# Reviewing substitutions in a nanobody against a Mycolicibacterium cullin

The target was a Mycolicibacterium protein annotated as a cullin, a subunit of E3 ubiquitin ligase, and the sequence used may represent a single domain.

Target sequence: MDALMNARPFSTEDVALLAKRYRGARGLQRLRTALPLVDGGAESPRETWLRLLFVDAGLPYPTTQYVVLDESGRYVRRLDMVWEEFRVGAEYDGEQHLTSRGQYVLDVQVSRVLQRLGWHVIHVIKEDWPTEVVAEARTALLARGWRPRK

The site centered on a helix near the target's C-terminus, which presented Thr131, Glu132, Ala135, Glu136, Arg138, Thr139, Leu142 and Ala143. The preceding loop added Ile125, Glu127, Asp128 and Trp129, and a strand added His120 and His123. The loop and the early turns of the helix were thus rich in acidic side chains, while the later turns carried an arginine and uncharged residues.

The binder was a nanobody (VHH) of 124 residues, with this starting sequence: QVQLQESGGGLEQAGDSLRLSCAASGLTISDNAMGWFRQAPGKEREFVAYINRRGRFTYYTNSVKGRFTISRDNAKNTVYLQMNSLKPEDTAVYYCARASDVYVVDEEEEYDYWGQGTQVTVSS

A model of the two together, with the target as the first chain:
Amino acid sequence: MDALMNARPFSTEDVALLAKRYRGARGLQRLRTALPLVDGGAESPRETWLRLLFVDAGLPYPTTQYVVLDESGRYVRRLDMVWEEFRVGAEYDGEQHLTSRGQYVLDVQVSRVLQRLGWHVIHVIKEDWPTEVVAEARTALLARGWRPRK
Amino acid sequence: QVQLQESGGGLEQAGDSLRLSCAASGLTISDNAMGWFRQAPGKEREFVAYINRRGRFTYYTNSVKGRFTISRDNAKNTVYLQMNSLKPEDTAVYYCARASDVYVVDEEEEYDYWGQGTQVTVSS
Repeated sequence: MDALMNARPFSTEDVALLAKRYRGARGLQRLRTALPLVDGGAESPRETWLRLLFVDAGLPYPTTQYVVLDESGRYVRRLDMVWEEFRVGAEYDGEQHLTSRGQYVLDVQVSRVLQRLGWHVIHVIKEDWPTEVVAEARTALLARGWRPRK
Repeated sequence: QVQLQESGGGLEQAGDSLRLSCAASGLTISDNAMGWFRQAPGKEREFVAYINRRGRFTYYTNSVKGRFTISRDNAKNTVYLQMNSLKPEDTAVYYCARASDVYVVDEEEEYDYWGQGTQVTVSS
């Protein structure tokens, strides 16, 4: 199928470089088409579990591996999954507990940019209860205009 | 034997602050989401605030956002509602409530234990 998928995993910097090449609405669409080639097209088992948790709870299907750009087209972050229409996202943050001070400062800055851009991002850790993760997502979606089908 | 007890209600003037407490006895609340509801005279009970088990997610009805803060102290088995910038329309009996599982955080049917309520009266 894809003979080019044998490369080493791409870094956050590699994604940022690709985002510079694919600015604007057309550029974002091209970036999303290319993402499977960059990261091999695979979501992790944790991300799969989280996506299925939301779908099994009756929430809309999220878009996975979503690249957020700021107003100037600069890379902000790749979210594990989003409901783009409502600007709600979710990430499984399994390794964040032992970050350095420098990484903590960068995470705070990214969070401020996401909030300024209007995103509500759910950060899921292994200690969270699935029902509370769903409740947060459902509450955020309803607050932003989602209405479940009757 | 299982009991939620609200305290801290009283008579206040508009613009004042008040802190409500909800102490649990006969049960531990650290494994539960908690909420505050209120009922004004002649009205149905309405949602005020929600806090999840670990306290990282909170949600408020629109009329209290920016003025009220829900918090919890699991070591003291207690939930709080800090009420700032009080208005006469905040006059109500305030109820603390506990749920085991909540999918719709602002629906009272999702809560299975309720306190007796504490009166808050705000004069203009």

Residues are numbered sequentially along each chain, without an antibody numbering scheme. All complexes were modeled, so the structures and the binding outcomes drawn from them are predictions rather than measurements. Each variant was made from the best design at that point, called the template, and was compared with it.

## F57L

The F57L substitution in CDR2 was predicted to bind far worse than the starting design. Binder Phe57 had rested against target Glu136 and Thr139, in the middle of the helix. Leucine kept the hydrophobic character but gave up the broad, flat ring, which may have been needed to cover that surface. The variant could not be placed reliably on the target, so the contacts of the leucine were unknown. Phe57 was retained.

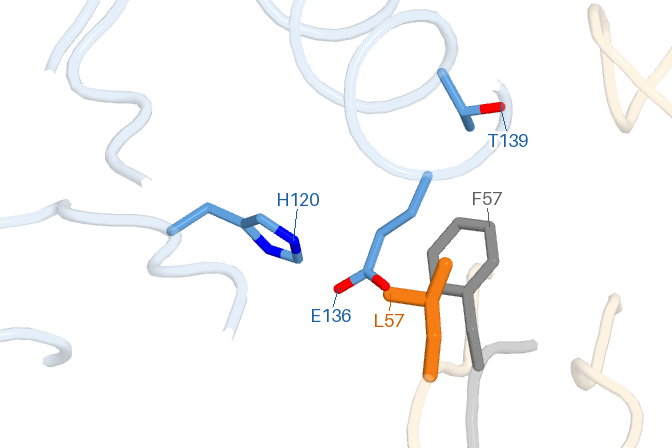
F57L is shown with the old side chain in gray, the new one in orange, and target His120, Glu136 and Thr139 in blue. Each close-up shows one of several predicted models, with close polar atoms joined by dashes; a bond that most other predictions lack is treated as absent in the text.

## Y103R

In CDR3, Y103R was expected to reduce affinity. Binder Tyr103 had lain against target Thr131 and Val134, and the arginine variant gave no dependable model to compare with it. One possible explanation was that a positive charge suited this partly nonpolar patch poorly, especially with target Arg138 a helical turn beyond Val134. The starting design remained the template.

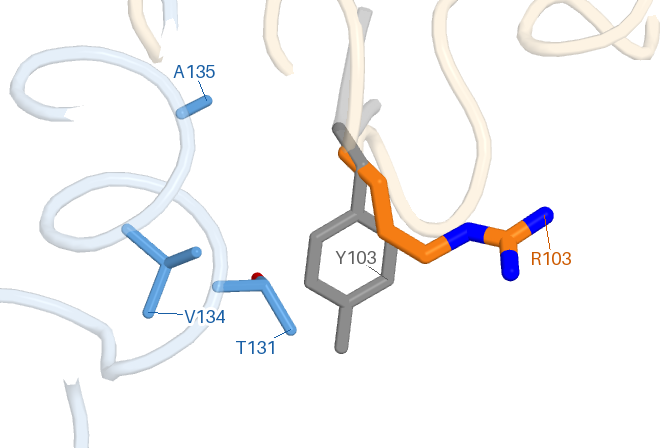
Y103R is shown beside target Thr131, Val134 and Ala135.

## Y50Q and N52D

The variant combining Y50Q and N52D in CDR2 was expected to be a much weaker binder. Binder Tyr50 and Asn52 had each only grazed target Glu132, and their replacement left the binding position uncertain. An aspartate at position 52 could have been repelled by that glutamate, while removing the ring at position 50 could have cost the binder's loops some support. The effects could not be separated, and neither substitution was kept.

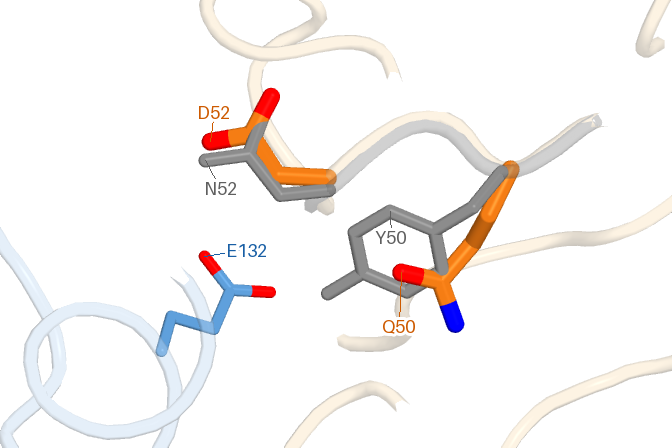
Y50Q and N52D are shown near target Glu132, with the variant laid onto the template's pose.

## A33M

With A33M in CDR1, the nanobody was predicted to bind better. Binder Ala33 had made only marginal contact with target Glu132, and the same was true of the methionine. The differences appeared elsewhere: binder Tyr103 gained a backbone hydrogen bond to target Arg138 and lost its contact with Val134, while binder Arg56 lost its salt bridge to target Asp128.

The contacts at position 33 did not explain the gain, although a longer, flexible side chain may have filled space between the loops and adjusted how they met the helix. A33M entered the template.

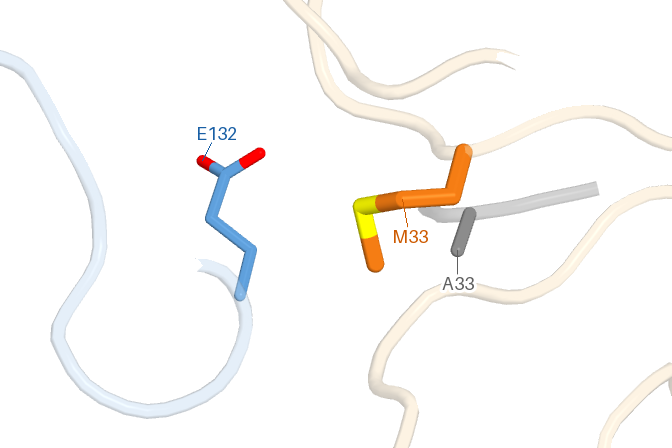
A33M is shown with target Glu132.

## V105I

The CDR3 substitution V105I was expected to leave affinity essentially unchanged. Valine and isoleucine, both hydrophobic and branched near the backbone, each sat against target Thr139. Nearby, binder Tyr103 exchanged its backbone hydrogen bond to target Arg138 for a hydrogen bond to the backbone of target Ala57 and renewed contact with Val134. These changes seemed to offer no net benefit, and the template kept Val105.

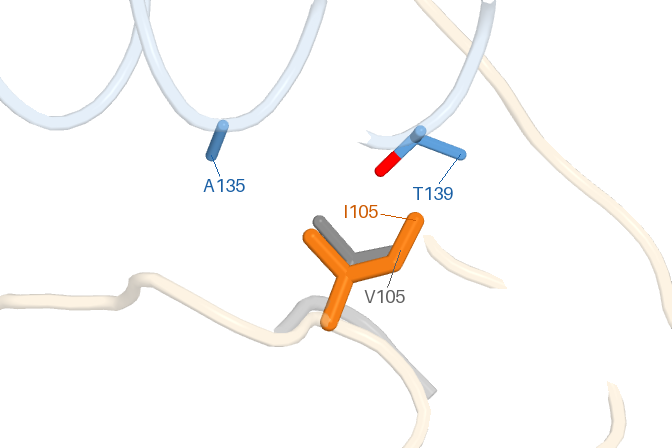
V105I is shown next to target Ala135 and Thr139.

## R53L and R54K

Together, R53L and R54K in CDR2 were expected to reduce affinity sharply. In the template, binder Arg53 lay against target Trp129 and Glu132, formed a salt bridge with that glutamate and donated a hydrogen bond to the backbone of Glu127. Binder Arg54 contacted target Ile125 and paired with Asp128.

No trustworthy arrangement emerged for the variant. Leucine could supply none of the polar interactions of Arg53, and lysine preserved the charge of Arg54 with less reach and a different hydrogen-bonding geometry. Either change might have been responsible, and both arginines stayed.

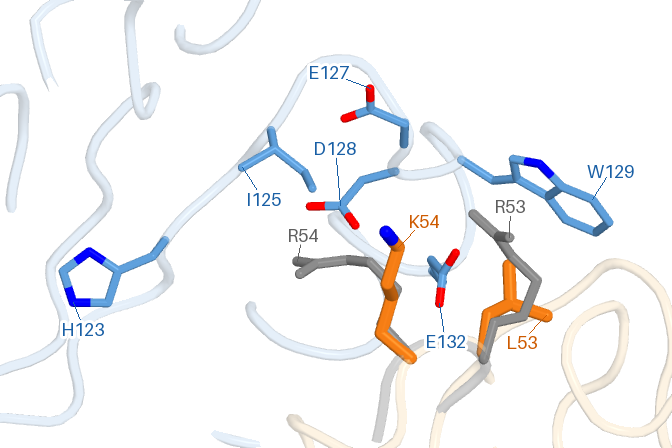
R53L and R54K, overlaid on the template's pose, are shown with target His123, Ile125, Glu127, Asp128, Trp129 and Glu132.

## R54D

The single substitution R54D was predicted to make binding far worse. It put a short, negative side chain where binder Arg54 had reached target Ile125 and formed a salt bridge with Asp128. The resulting complex was too uncertain to read contacts from, but the likely cause was that attraction to the target's acidic loop had turned into repulsion. The template was unchanged.

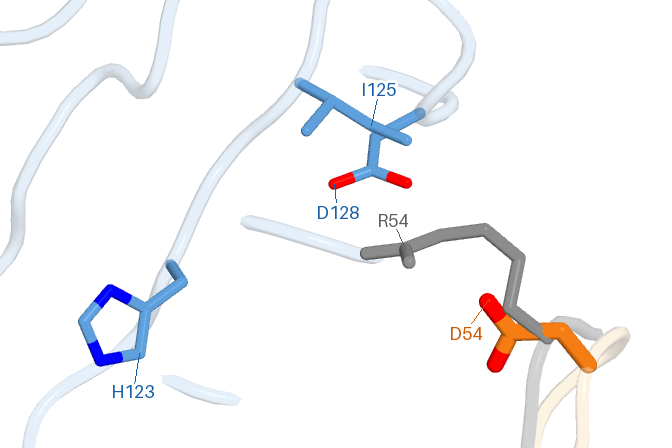
R54D is shown with target His123, Ile125 and Asp128.

## Y103Q

A variant carrying Y103Q was predicted to bind about as well as the template. Glutamine preserved the backbone hydrogen bond from this CDR3 position to target Arg138 but lost the packing that tyrosine had made against the same residue. Elsewhere, binder Arg56 gained a salt bridge to target Glu136, which may have compensated.

An aromatic ring therefore appeared dispensable here. That fitted the idea that charge had been the trouble with Y103R, although the arginine was tested on an earlier template. Y103Q was not carried forward.

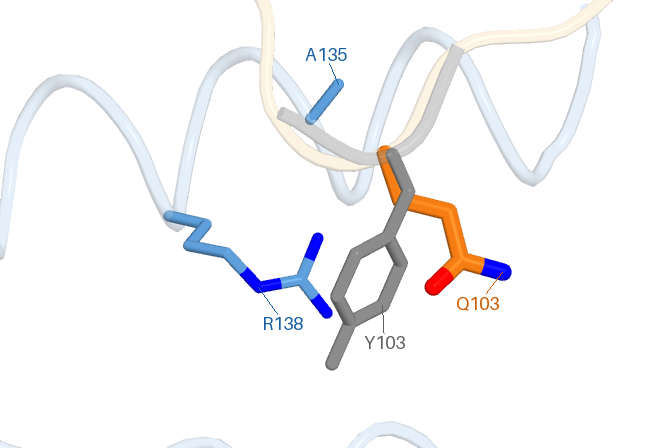
Y103Q is shown beside target Ala135 and Arg138.

## Y59V

The Y59V variant, altered in CDR2, was expected to be a weaker binder. Valine still contacted target Thr139, as binder Tyr59 had. In addition, binder Arg56 gained salt bridges to target Asp128 and Glu136, and binder Tyr103 gained contact with target Val134. These contacts did not account for the decline. A small branched side chain may simply have covered the later turns of the helix less fully than a ring. Tyr59 stayed in the template.

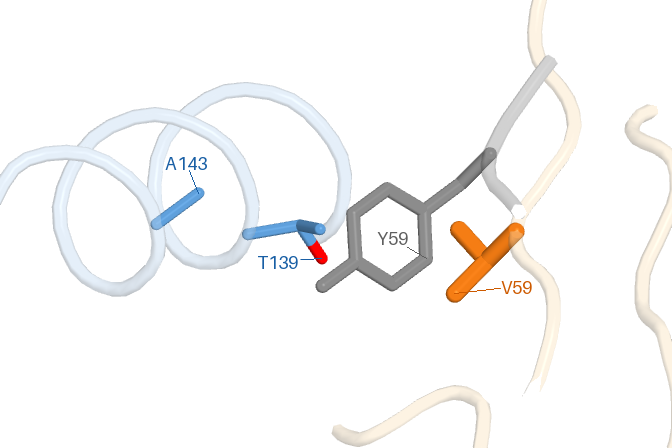
Y59V is shown with target Thr139 and Ala143.

## V102I

Lengthening a CDR3 side chain through V102I was expected to enhance affinity. Binder Val102 had only brushed target Thr131 and Ala135, whereas isoleucine settled against Glu132 and formed a backbone hydrogen bond to Thr131. The extra carbon probably reached the nonpolar stem of the glutamate. Since the hydrogen bond involved the main chain, it suggested that the loop had also seated itself differently. The new template carried A33M and V102I.

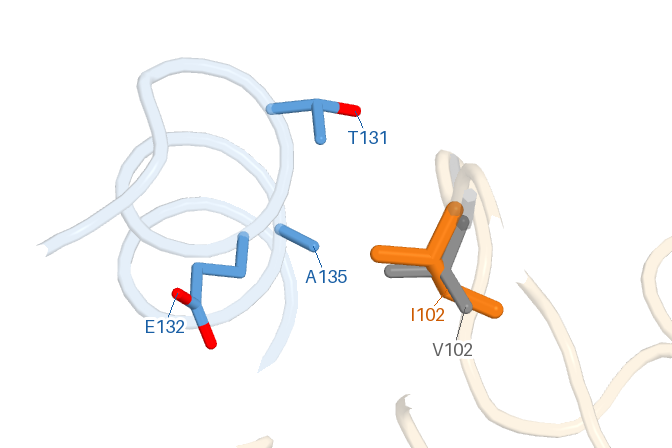
V102I is shown among target Thr131, Glu132 and Ala135.

## Y50R

With Y50R in CDR2, the nanobody was predicted to bind far worse. Binder Tyr50 had no persistent contact with the target in this template, yet the variant could not be positioned with any certainty. Lost target contacts thus offered no explanation. Both variants that replaced this tyrosine fared badly, which was consistent with a role for its ring in supporting the binder's own surface. Tyr50 was retained.

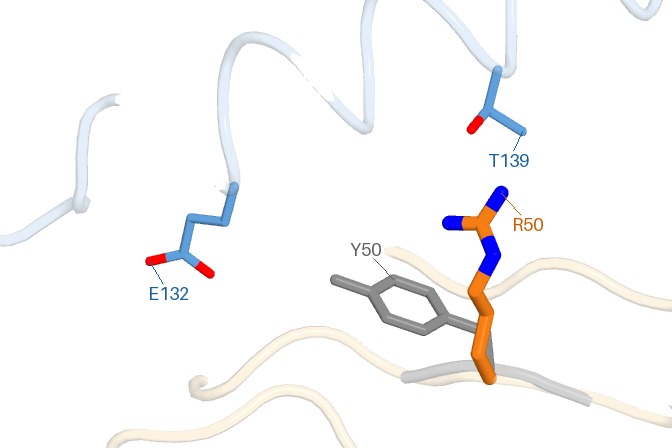
Y50R is shown with target Glu132 and Thr139, with the variant superimposed on the template's pose.

## N52S

Shortening a CDR2 side chain through N52S was expected to reduce affinity. Binder Asn52 had lightly touched target Glu132 and Glu136, and serine kept only the slight contact with Glu132. Its neighbors also rearranged. Binder Arg54 gave up its contact with target Ile125 and its salt bridge to Asp128, both of which passed to binder Arg56, while binder Phe57 traded target His120 for Ile122.

Asparagine may therefore have helped to hold CDR2 in a favorable shape, despite its small direct role. The substitution was set aside.

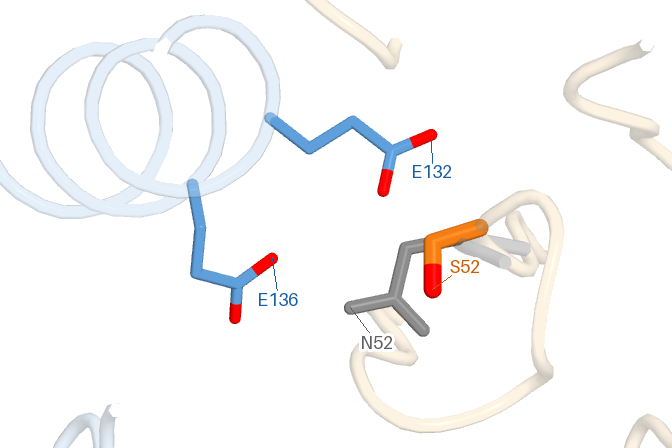
N52S is shown near target Glu132 and Glu136.

## Y103F and V105I

Pairing Y103F with V105I in CDR3 gave a variant expected to be a stronger binder. Binder Tyr103 had engaged target Arg138 through packing and through backbone and side-chain hydrogen bonds. Phenylalanine lost those bonds and lay against both Val134 and Arg138, while binder Ile105 kept valine's contact with target Thr139. Binder Met33 also came to rest against target Glu132, and binder Arg56 formed a salt bridge with target Glu136.

A ring without a hydroxyl may have suited the nonpolar surface of target Val134 and the stem of Arg138. V105I alone had made little difference, but on an earlier template, so the gain could not be assigned firmly to Y103F. Both substitutions joined the template.

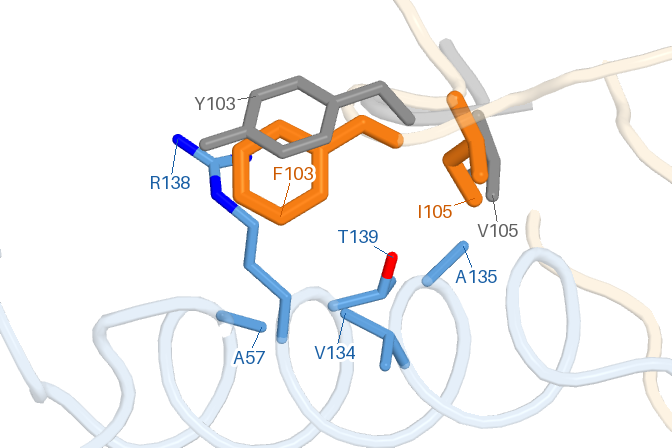
Y103F and V105I are shown with target Ala57, Val134, Ala135, Arg138 and Thr139.

## R53T and R56N

The CDR2 pair R53T and R56N was predicted to make binding much worse. Binder Arg53 had tied together target Glu127, Trp129 and Glu132, and binder Arg56 had paired with target Glu136. With short, neutral side chains in their place, modeling found no convincing placement for the nanobody.

Reduced positive charge opposite an acidic surface was a plausible cause. The resemblance to the result with R53L and R54K pointed toward Arg53, although that residue had not been changed alone. Neither substitution was adopted.

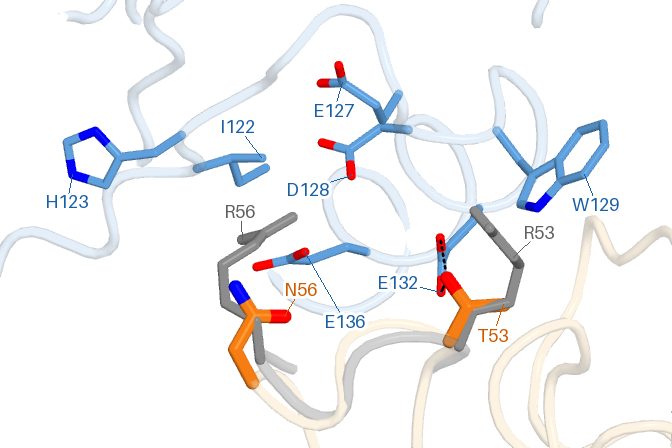
R53T and R56N are shown with target Ile122, His123, Glu127, Asp128, Trp129, Glu132 and Glu136.

## R56T and V104Y

Combining R56T in CDR2 with V104Y in CDR3 was expected to enhance affinity. Binder Thr56 made no lasting contact with the target, so the salt bridge to Glu136 disappeared. Binder Val104 had scarcely reached target Arg138, whereas tyrosine extended across Arg138 and Leu142. In addition, binder Tyr59 gained contact with target Ala143, and binder Phe103 formed a backbone hydrogen bond to target Arg138 while leaving Val134.

Wider coverage of the helix may have outweighed a salt bridge that had come and gone between models, but neither substitution was tested separately. The result did indicate that Arg56 was replaceable in this setting, which strengthened the case for Arg53 in the previous variant. Both substitutions were carried forward.

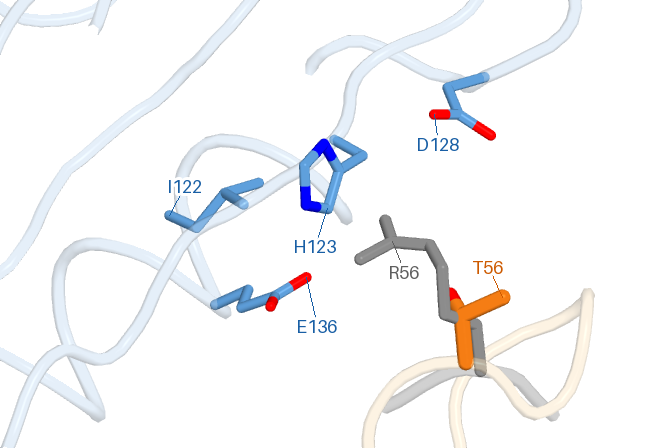
R56T is shown with target Ile122, His123, Asp128 and Glu136.

## D101Y

The D101Y variant, altered in CDR3, was expected to be a far weaker binder. Binder Asp101 had formed a hydrogen bond with target Thr131, and the tyrosine variant yielded no reliable complex. A compact carboxylate is a good acceptor for a threonine hydroxyl, and a bulky ring probably could not reproduce that geometry or crowded the start of the helix. Asp101 was kept.

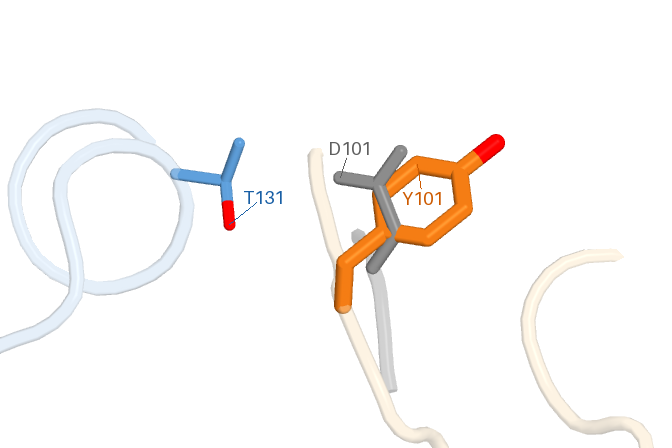
D101Y is shown beside target Thr131.

## The design with A33M, R56T, V102I, Y103F, V104Y and V105I

The best design overall carried these six substitutions. It was predicted to bind far better than the starting nanobody, and its interface was modeled with confidence.

Final sequence: QVQLQESGGGLEQAGDSLRLSCAASGLTISDNMMGWFRQAPGKEREFVAYINRRGTFTYYTNSVKGRFTISRDNAKNTVYLQMNSLKPEDTAVYYCARASDIFYIDEEEEYDYWGQGTQVTVSS

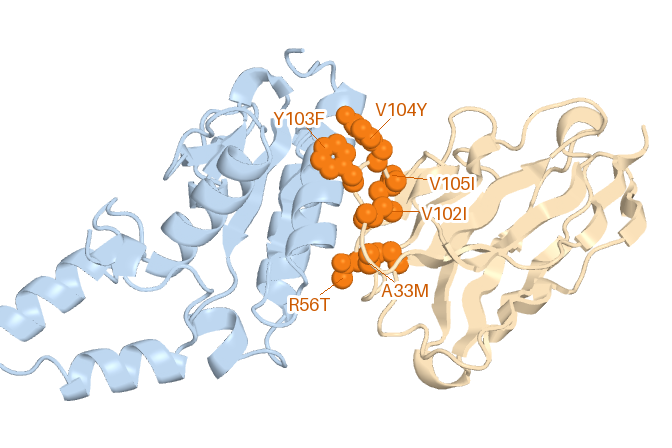
The whole final complex is shown with the target in pale blue, the binder in pale orange, and the side chains that differ from the start as orange spheres.

## What this target wanted from a binder

At the acidic loop and the start of the helix, the predictions favored long, positive side chains in specific places. Binder Arg53 engaged target Glu127, Trp129 and Glu132, and binder Arg54 engaged Ile125 and Asp128. Around them, binder Asp31 lay against target Trp129, and the compact Asp101 formed a hydrogen bond with target Thr131. Larger hydrophobic residues, Met33 and Ile102, each improved the binder's prediction when introduced singly, whereas position 56 did not need a charge.

Along the rest of the helix, the predictions favored aromatic and hydrophobic cover. Binder Phe57 covered target His120, Glu136 and Thr139, and binder Tyr59 covered Thr139 and Ala143. Binder Phe103 and Tyr104, each adopted as part of a pair, met target Arg138, with the tyrosine extending to Leu142. Either valine or isoleucine served at binder position 105, against target Thr139.

The predictions argued against a negative charge at binder position 54, arginine at 50 or 103, smaller aliphatic residues at 57 or 59, and a bulky ring at 101. They also favored leaving Arg53, Tyr50 and Asn52 in place, even though the last two made little direct contact with the target.